# Side-chain swaps in a nanobody against a Pseudomonas type II secretion system F domain protein

The surface covered by the nanobody on its target, a type II secretion system F domain protein from Pseudomonas, combined arginine-bearing strands, nearby loops and a helical patch rich in aromatic and aliphatic side chains. All structures and outcomes described here were computed, and none was tested in the laboratory.

Target sequence: MSAEQTLQQYLISLKEGDVVYRESGANSVDRVRVSRTTRTQIILVTGGRYNRTTGASIGSTSGWERSVIMQPTPQIKAKWQRLYLAKWASKTLPGIFQSLTQEQQAELYRQIKAMEAKNKGVDDGQPVPGTDNESPIPCED

Starting nanobody: QVQLQESGGGLVQPGGSLRLSCAASGSVSAILIIGWYRQPPGKQREWVATISPKDEAHYADSVKGRFAISRDNAKNTVYLQMNDLKPEDTAVYYCNAELPDYNSWGQGTQVTVSS

Co-folded model of the target and the binder:
């Protein structure tokens, strides 16, 4: 069974109001709602038109504007979630952090460092001897 | 977690109006988009309308021009104003909130359009 056969079945099943994952270039995945479908096209609420057989965008065929409706595999869903949260952490979290109290900042730091230490112990290699010491923010009062 | 509570359903004559409400509580600031679906008797659930945090609204073709979605940020409540109601609008209406890692659904409110 090829991925292309499964993709065609997925695309044929789409209906008004369904949410699809759309990949635009190497590191851009978004979620977009279907506005309507025809026998040959999927039209998104954002106005884009997509070939119902291939998932590929219609009318914007330059390499810069190509996008594709993807099968909603666990891998694509996780990719979207990771990209969304990474962008949020980059664009929004720094301002939030500065608005916290010092006590809140210290607690968040400790929680993040604890999670970081656990991830080092569970990577795909052998556990690393001597995990980092997860102390609070160093302080010389 | 986000919890949703619908209200405002009922029995109405064709051509009448109803306003549905969806009150959201919990982690409401994490909601990416919120809206309404409906399930007519004996049919699959279908999308009705959604609204984003920036007030971008989209509608199913069957309800465009008759339904209007809006929200009140102070009350964390989303409304569906349904005008010119028709028998085919008869359904259980569900509120849905999309978050990055899951969807939350309300219990539903019945709308019946009958003479």
């Amino acid at each position: 069974m090829s991925a292309e056969q499964t993709l065609q079945q997925y695309l044929i099943s789409l209906k008004e109001g369904d949410v699809v994952y759309r990949e635009s270039g190497a590191n851009s995945v978004d979620r977009v709602r279907v506005s309507r479908t025809t026998r040959t096209q999927i039209i998104l609420v954002t106005g884009g038109r997509y070939n119902r057989t291939t998932g590929a965008s219609i009318g914007s065929t330059s390499g810069w504007e190509r996008s594709v409706i993807m099968q909603p595999t666990p891998q694509i869903k996780a990719k979207w979630q990771r990209l969304y949260l990474a962008k949020w952490a980059s664009k929004t979290l720094p301002g939030i952090f500065q608005s916290l109290t010092q006590e809140q900042q210290a607690e968040l730091y400790r929680q993040i460092k604890a999670m970081e230490a656990k991830n080092k112990g569970v990577d795909d290699g052998q556990p690393v001897p001597g995990t980092d010491n997860e102390s609070p923010i160093p302080c010389e009062d | 977690q986000v919890q949703l509570q619908e209200s405002g359903g009922g029995l109405v004559q064709p051509g009448g109006s109803l306003r549905l409400s969806c009150a959201a509580s919990g982690s409401v600031s994490a909601i990416l988009i919120i809206g309404w679906y409906r399930q007519p008797p004996g049919k699959q659930r279908e999308w009705v309308a959604t609204i984003s945090p920036k007030d971008e609204a989209h509608y199913a073709d069957s309800v465009k021009g008759r339904f209007a979605i809006s929200r009140d940020n102070a009350k964390n409540t989303v409304y569906l104003q349904m005008n010119d109601l028709k028998p085919e609008d008869t359904a259980v209406y569900y509120c849905n909130a999309e978050l990055p890692d899951y969807n939350s659904w309300g219990q539903g409110t019945q709308v019946t359009v009958s003479s």

Residues were numbered sequentially along each chain, without an antibody numbering scheme. In the starting model, binder L32 in CDR1 and P100 in CDR3 rested against the target's helical W80 and Y84. Binder E98 formed salt bridges with target R31 and R33 on the strands, and binder H58 lay against target V45 in a loop. From the binder framework, Y37 hydrogen-bonded to target R33, W47 covered target E16, G17 and R33, and D61 made a backbone hydrogen bond with target E16 despite their like charges.

## N103D

The CDR3 swap N103D was predicted to improve binding over the starting design. Neither asparagine nor aspartate kept a lasting contact with the target, so the contacts did not explain the gain, although added negative charge may have suited an arginine-bearing site. This mutant became the running best.

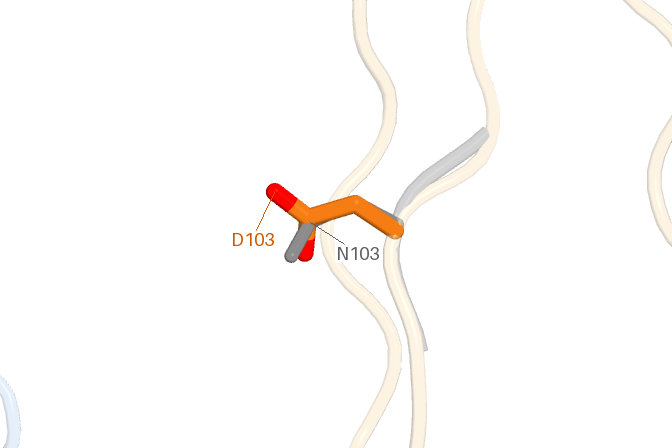
The N103D swap, with no target residue near enough to draw; close-ups show the old side chain in gray, the new one in orange and target residues in blue. The close-ups each come from a single predicted structure, whose polar contacts are dashed; the description keeps to bonds found in a majority of the models.

## P100I and D101Q

Together, P100I and D101Q in CDR3 were expected to help. In the running best, proline had touched only target Y84, whereas isoleucine reached across W80, Q81, Y84 and L85. Position 101 only grazed target Q81 before and after. Fuller coverage of the helical patch by a branched hydrocarbon was a plausible cause, but the pair did not separate the effects of its swaps. Both were carried forward alongside N103D.

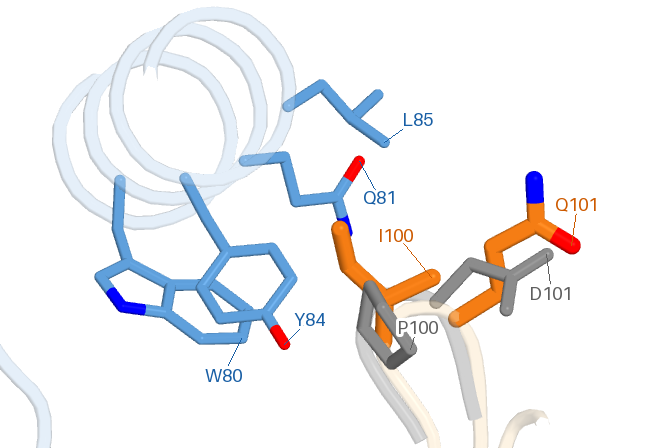
P100I and D101Q with target W80, Q81, Y84 and L85.

## H58Y

The CDR2 mutant H58Y was expected to be a much weaker binder than the running best. Histidine had rested against target V45, and the tyrosine mutant could not be placed reliably on the target. The larger ring may have been harder to accommodate in this sequence, though no modelled contact established that. The swap was not kept.

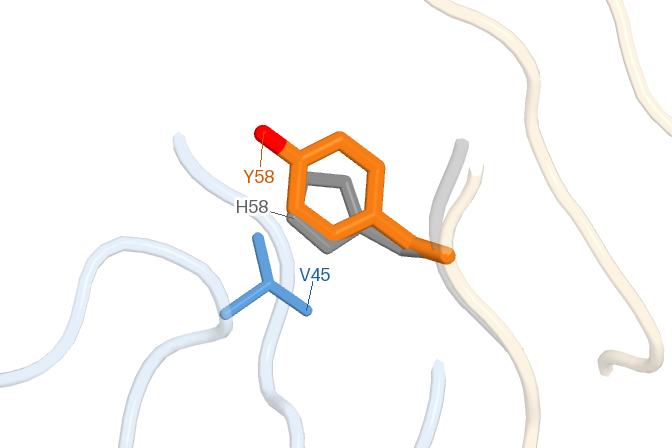
H58Y laid onto the earlier design's pose, with target V45.

## E98D

In CDR3, E98D was predicted to impair binding severely. Glutamate had formed salt bridges with target R31 and R33, while the aspartate mutant had no dependable binding geometry. Aspartate keeps the charge but is shorter by a methylene group, which suggested that reach mattered as well as charge. E98 was retained.

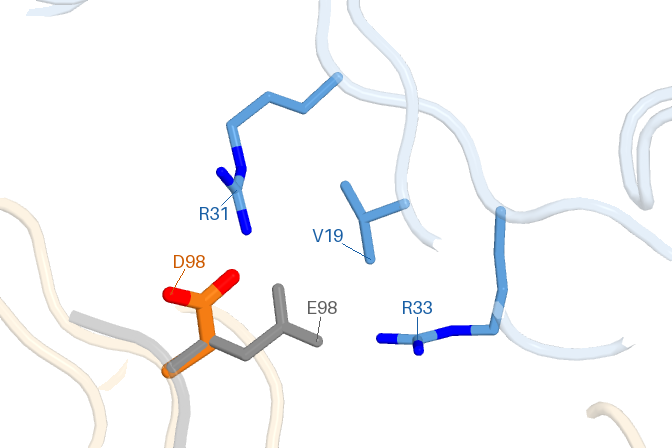
E98D laid onto the earlier pose, with target V19, R31 and R33.

## E98Y

Tyrosine at the same position, E98Y, was expected to hurt greatly. The swap removed the carboxylate that had paired with target R31 and R33, and the mutant's placement became uncertain. Aromatic rings can stack against arginine, but a bulky neutral ring was apparently no substitute for the ion pairs. The running best stood.

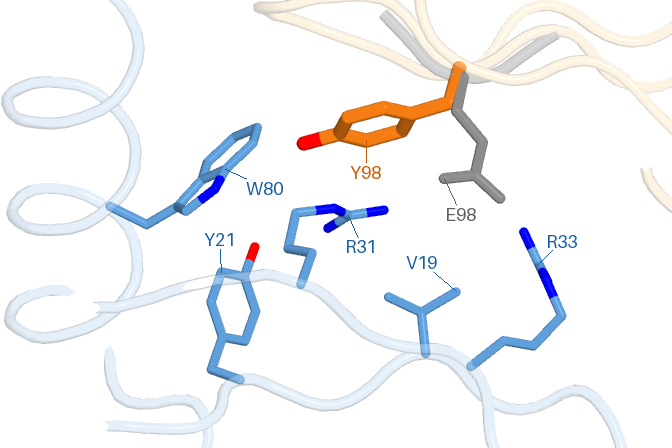
E98Y superimposed on the earlier pose, with target V19, Y21, R31, R33 and W80.

## H58K and E98R

Combining H58K in CDR2 with E98R in CDR3 was expected to give a far weaker binder. The original residues had met target V45 and the R31 and R33 pair, respectively, and no trustworthy arrangement emerged for their replacements. Arginine facing the target arginines probably introduced repulsion, but this mutant could not apportion the loss between the swaps. Neither was kept.

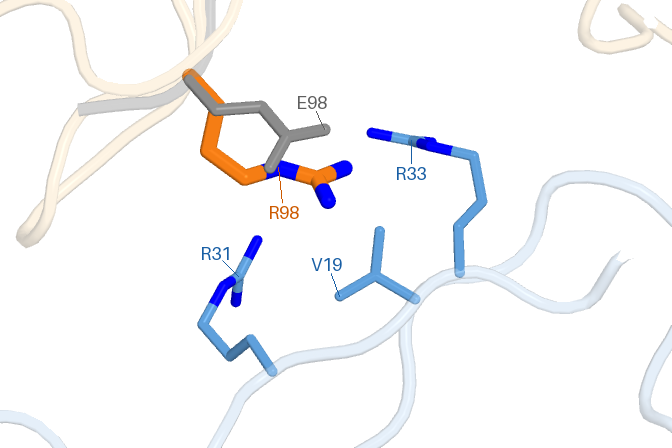
E98R from the double mutant, laid onto the earlier pose, with target V19, R31 and R33.

## H58N

The swap H58N was predicted to impair binding sharply. Histidine's contact with target V45 gave way to a complex too uncertain to interpret. Asparagine retains some of histidine's hydrogen-bonding ability but lacks its ring, so it may have offered the valine too little surface. Histidine stayed.

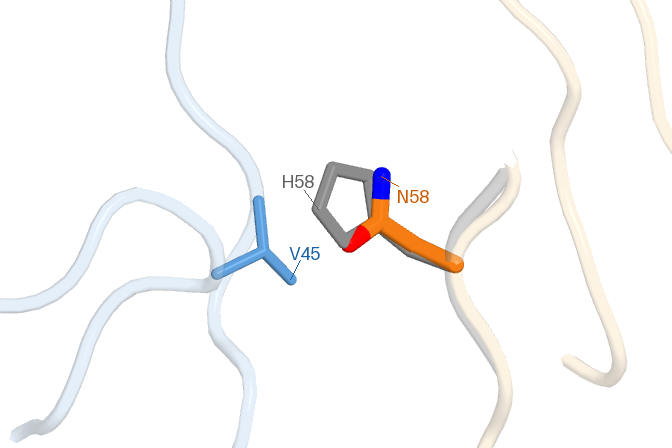
H58N superimposed on the earlier pose, beside target V45.

## H58M

With H58M, the nanobody was expected to be a much weaker binder. The model left it unclear whether methionine could take over histidine's contact with target V45. A flexible nonpolar chain is ordinarily a reasonable partner for valine, so hydrophobicity alone seemed insufficient here. The mutant was set aside.

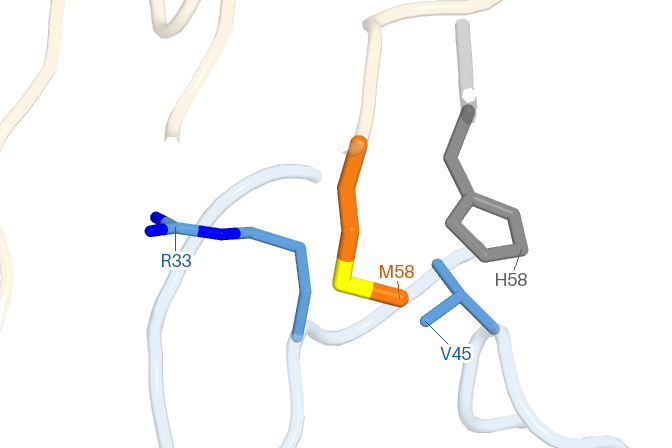
H58M with target R33 and V45.

## T50D

The CDR2 swap T50D was expected to hurt badly. Threonine had only brushed target R33, and the aspartate mutant found no well-defined position on the target. An acid near arginine might seem attractive, but R33 was already engaged by binder Y37, W47 and E98, and another carboxylate may have disturbed that arrangement. T50 was retained.

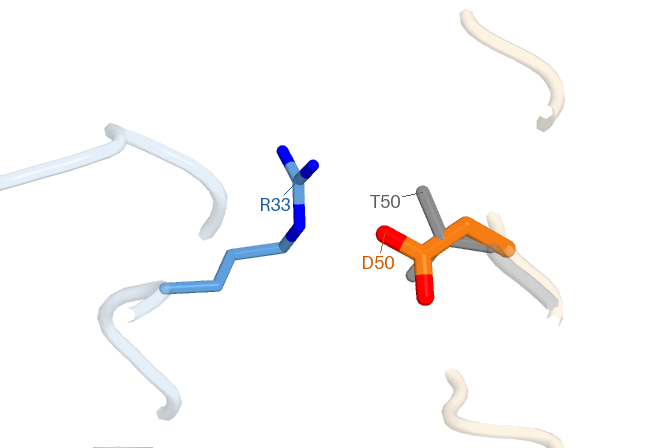
T50D laid onto the earlier pose, with target R33.

## T50I and I100V

Pairing T50I in CDR2 with I100V in CDR3 was predicted to impair binding greatly. Neither threonine's light touch on target R33 nor isoleucine's coverage of the helical patch had a reliably modelled counterpart in the mutant. T50I exchanged a hydroxyl for a larger nonpolar group, while I100V shortened the side chain facing the helix. Either or both could have caused the loss, and neither was carried forward.

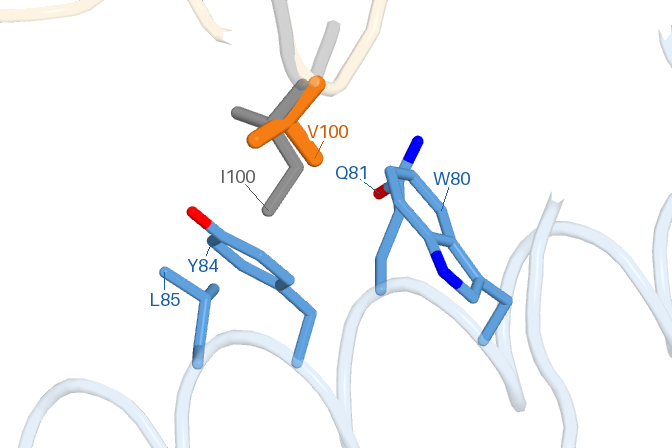
I100V laid onto the earlier pose, with target W80, Q81, Y84 and L85.

## H58Y and Q101D

The combination of H58Y with Q101D, which restored the starting aspartate in CDR3, was predicted to leave binding about unchanged. Tyrosine lay against target V45 as histidine had, and position 101 still only skimmed target Q81. Because H58Y alone had fared far worse, Q101D appeared to offset its cost, although the contacts did not show how. Tyrosine could therefore fit at position 58, depending on the rest of the sequence. The running best was not replaced.

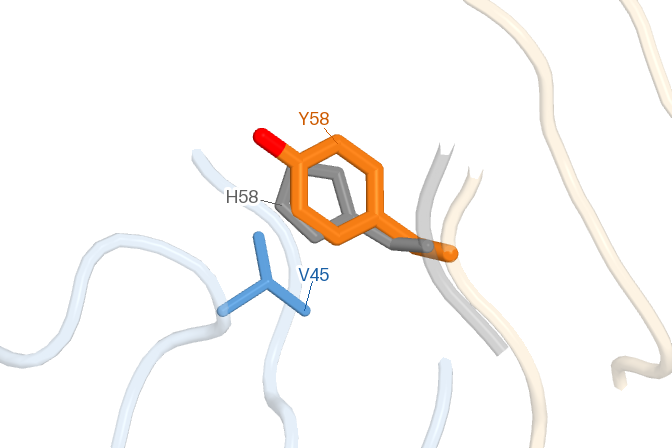
H58Y from the mutant also carrying Q101D, with target V45.

## H58Y and I100L

The mutant carrying H58Y and I100L was expected to be a far weaker binder. Its placement was too doubtful to tell whether the contacts with target V45 and the helical patch survived. Leucine branches differently from isoleucine, but H58Y alone had produced a large loss, so the result said little about leucine itself. Both swaps were dropped.

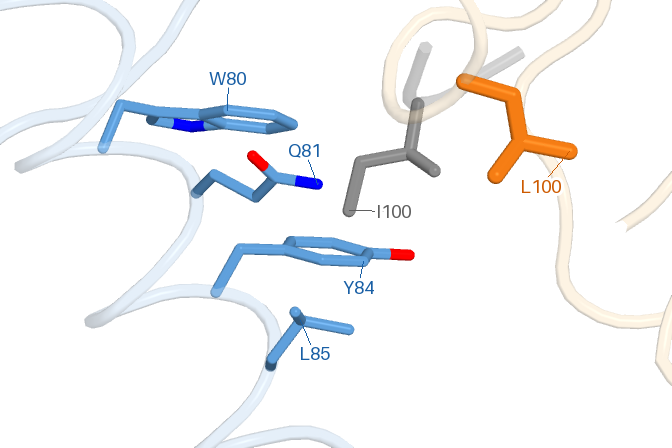
I100L with target W80, Q81, Y84 and L85.

## T50Q

Glutamine at position 50, T50Q, was expected to hurt severely. Threonine had made only glancing contact with target R33, and the longer amide yielded no credible bound arrangement. Taken with the aspartate and isoleucine mutants, this suggested a need for a small, neutral, polar residue, although isoleucine had not been tried alone. The running best was unchanged.

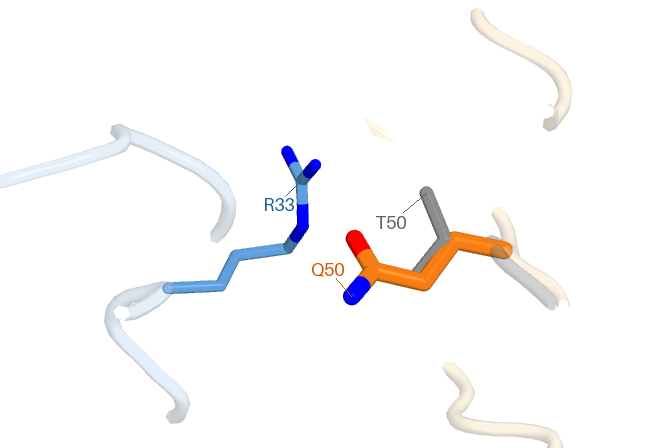
T50Q superimposed on the earlier pose, with target R33.

## I100Y

The CDR3 swap I100Y was predicted to impair binding by a wide margin. Tyrosine still lay against target W80, Q81, Y84 and L85, so the identity of its partners did not explain the loss. Its large, flat ring and polar hydroxyl may have matched the patch less closely than a compact aliphatic chain. Isoleucine stayed.

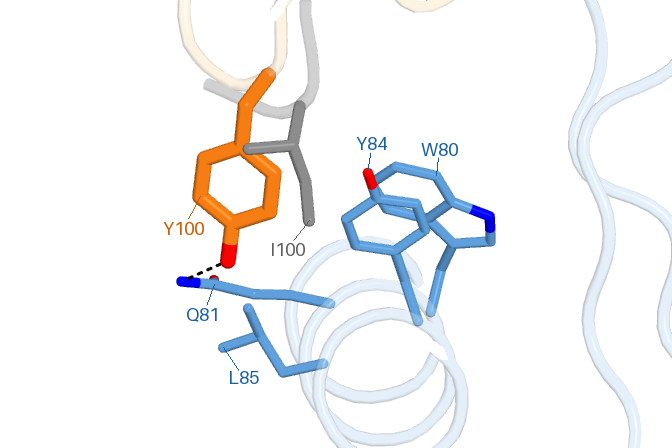
I100Y with target W80, Q81, Y84 and L85.

## P53K

The CDR2 mutant P53K was expected to be a stronger binder. Neither residue touched the target consistently, leaving the gain without a direct explanation at the interface. Replacing proline frees the backbone and lysine adds a charge, so an indirect effect on the loop was possible. This mutant became the running best.

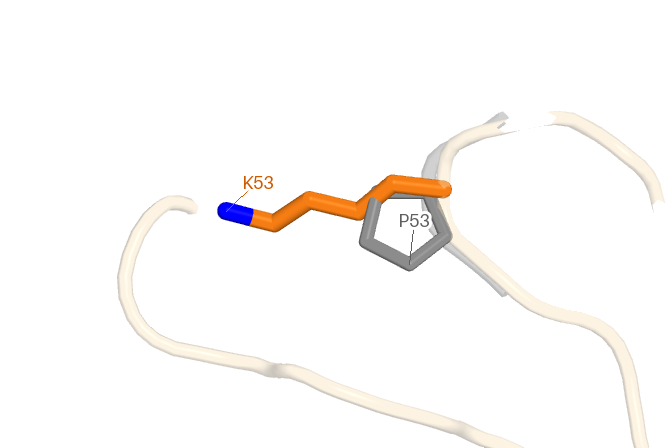
P53K, with no target residue close enough to draw.

## E98R

Introduced alone into the new running best, E98R was expected to hurt greatly. The salt bridges with target R31 and R33 were no longer possible, and the model settled on no reliable complex. Charge reversal was thus enough for a large predicted loss without H58K, consistent with a need for glutamate opposite these arginines. The swap was not kept.

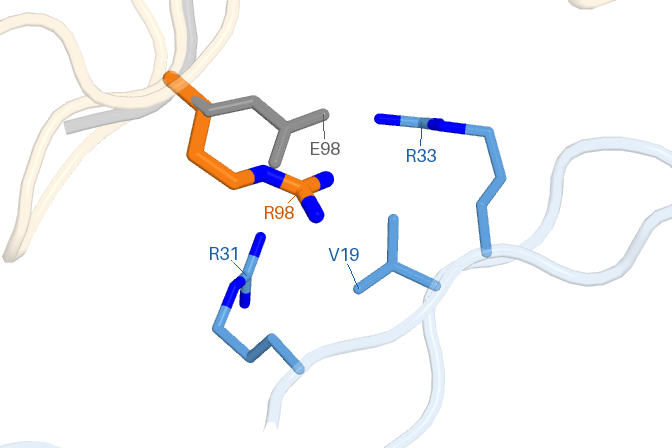
E98R laid onto the earlier pose, with target V19, R31 and R33.

## The design carrying P53K, P100I, D101Q and N103D

The overall best design carried P53K, P100I, D101Q and N103D. It was expected to be a much stronger binder than the starting nanobody, although its modelled interface was only moderately certain.

Final nanobody: QVQLQESGGGLVQPGGSLRLSCAASGSVSAILIIGWYRQPPGKQREWVATISKKDEAHYADSVKGRFAISRDNAKNTVYLQMNDLKPEDTAVYYCNAELIQYDSWGQGTQVTVSS

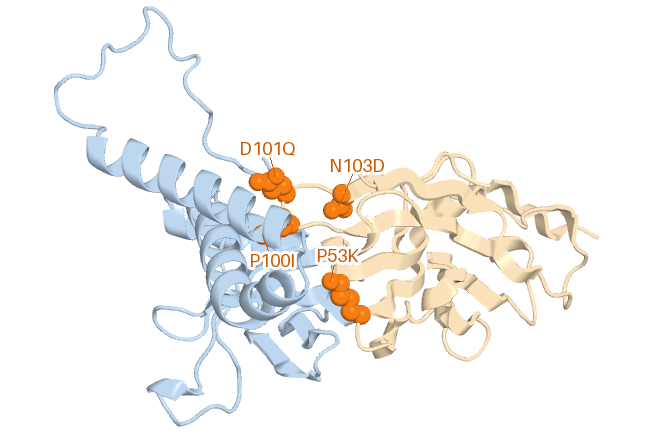
The whole final complex, with the target in pale blue, the binder in pale orange and the side chains that differ from the start as orange spheres.

Against this target, the predictions favored glutamate at binder position 98, with both the charge and the length to reach target R31 and R33. At position 100 they favored isoleucine, which joined binder L32 on the helical patch around target W80 and Y84. Histidine was the most dependable residue at position 58, opposite target V45, and threonine was preferred at position 50, beside target R33. Binder L32, Y37, W47 and D61 kept their starting contacts but were never varied. Away from the contacts, D103 and K53 were each predicted to help.

The predictions disfavored a shorter acid, an aromatic ring or a positive charge at position 98, tyrosine at position 100, and aspartate or glutamine at position 50. At position 58 they argued against giving up the ring, and tolerated tyrosine only when it was accompanied by D101.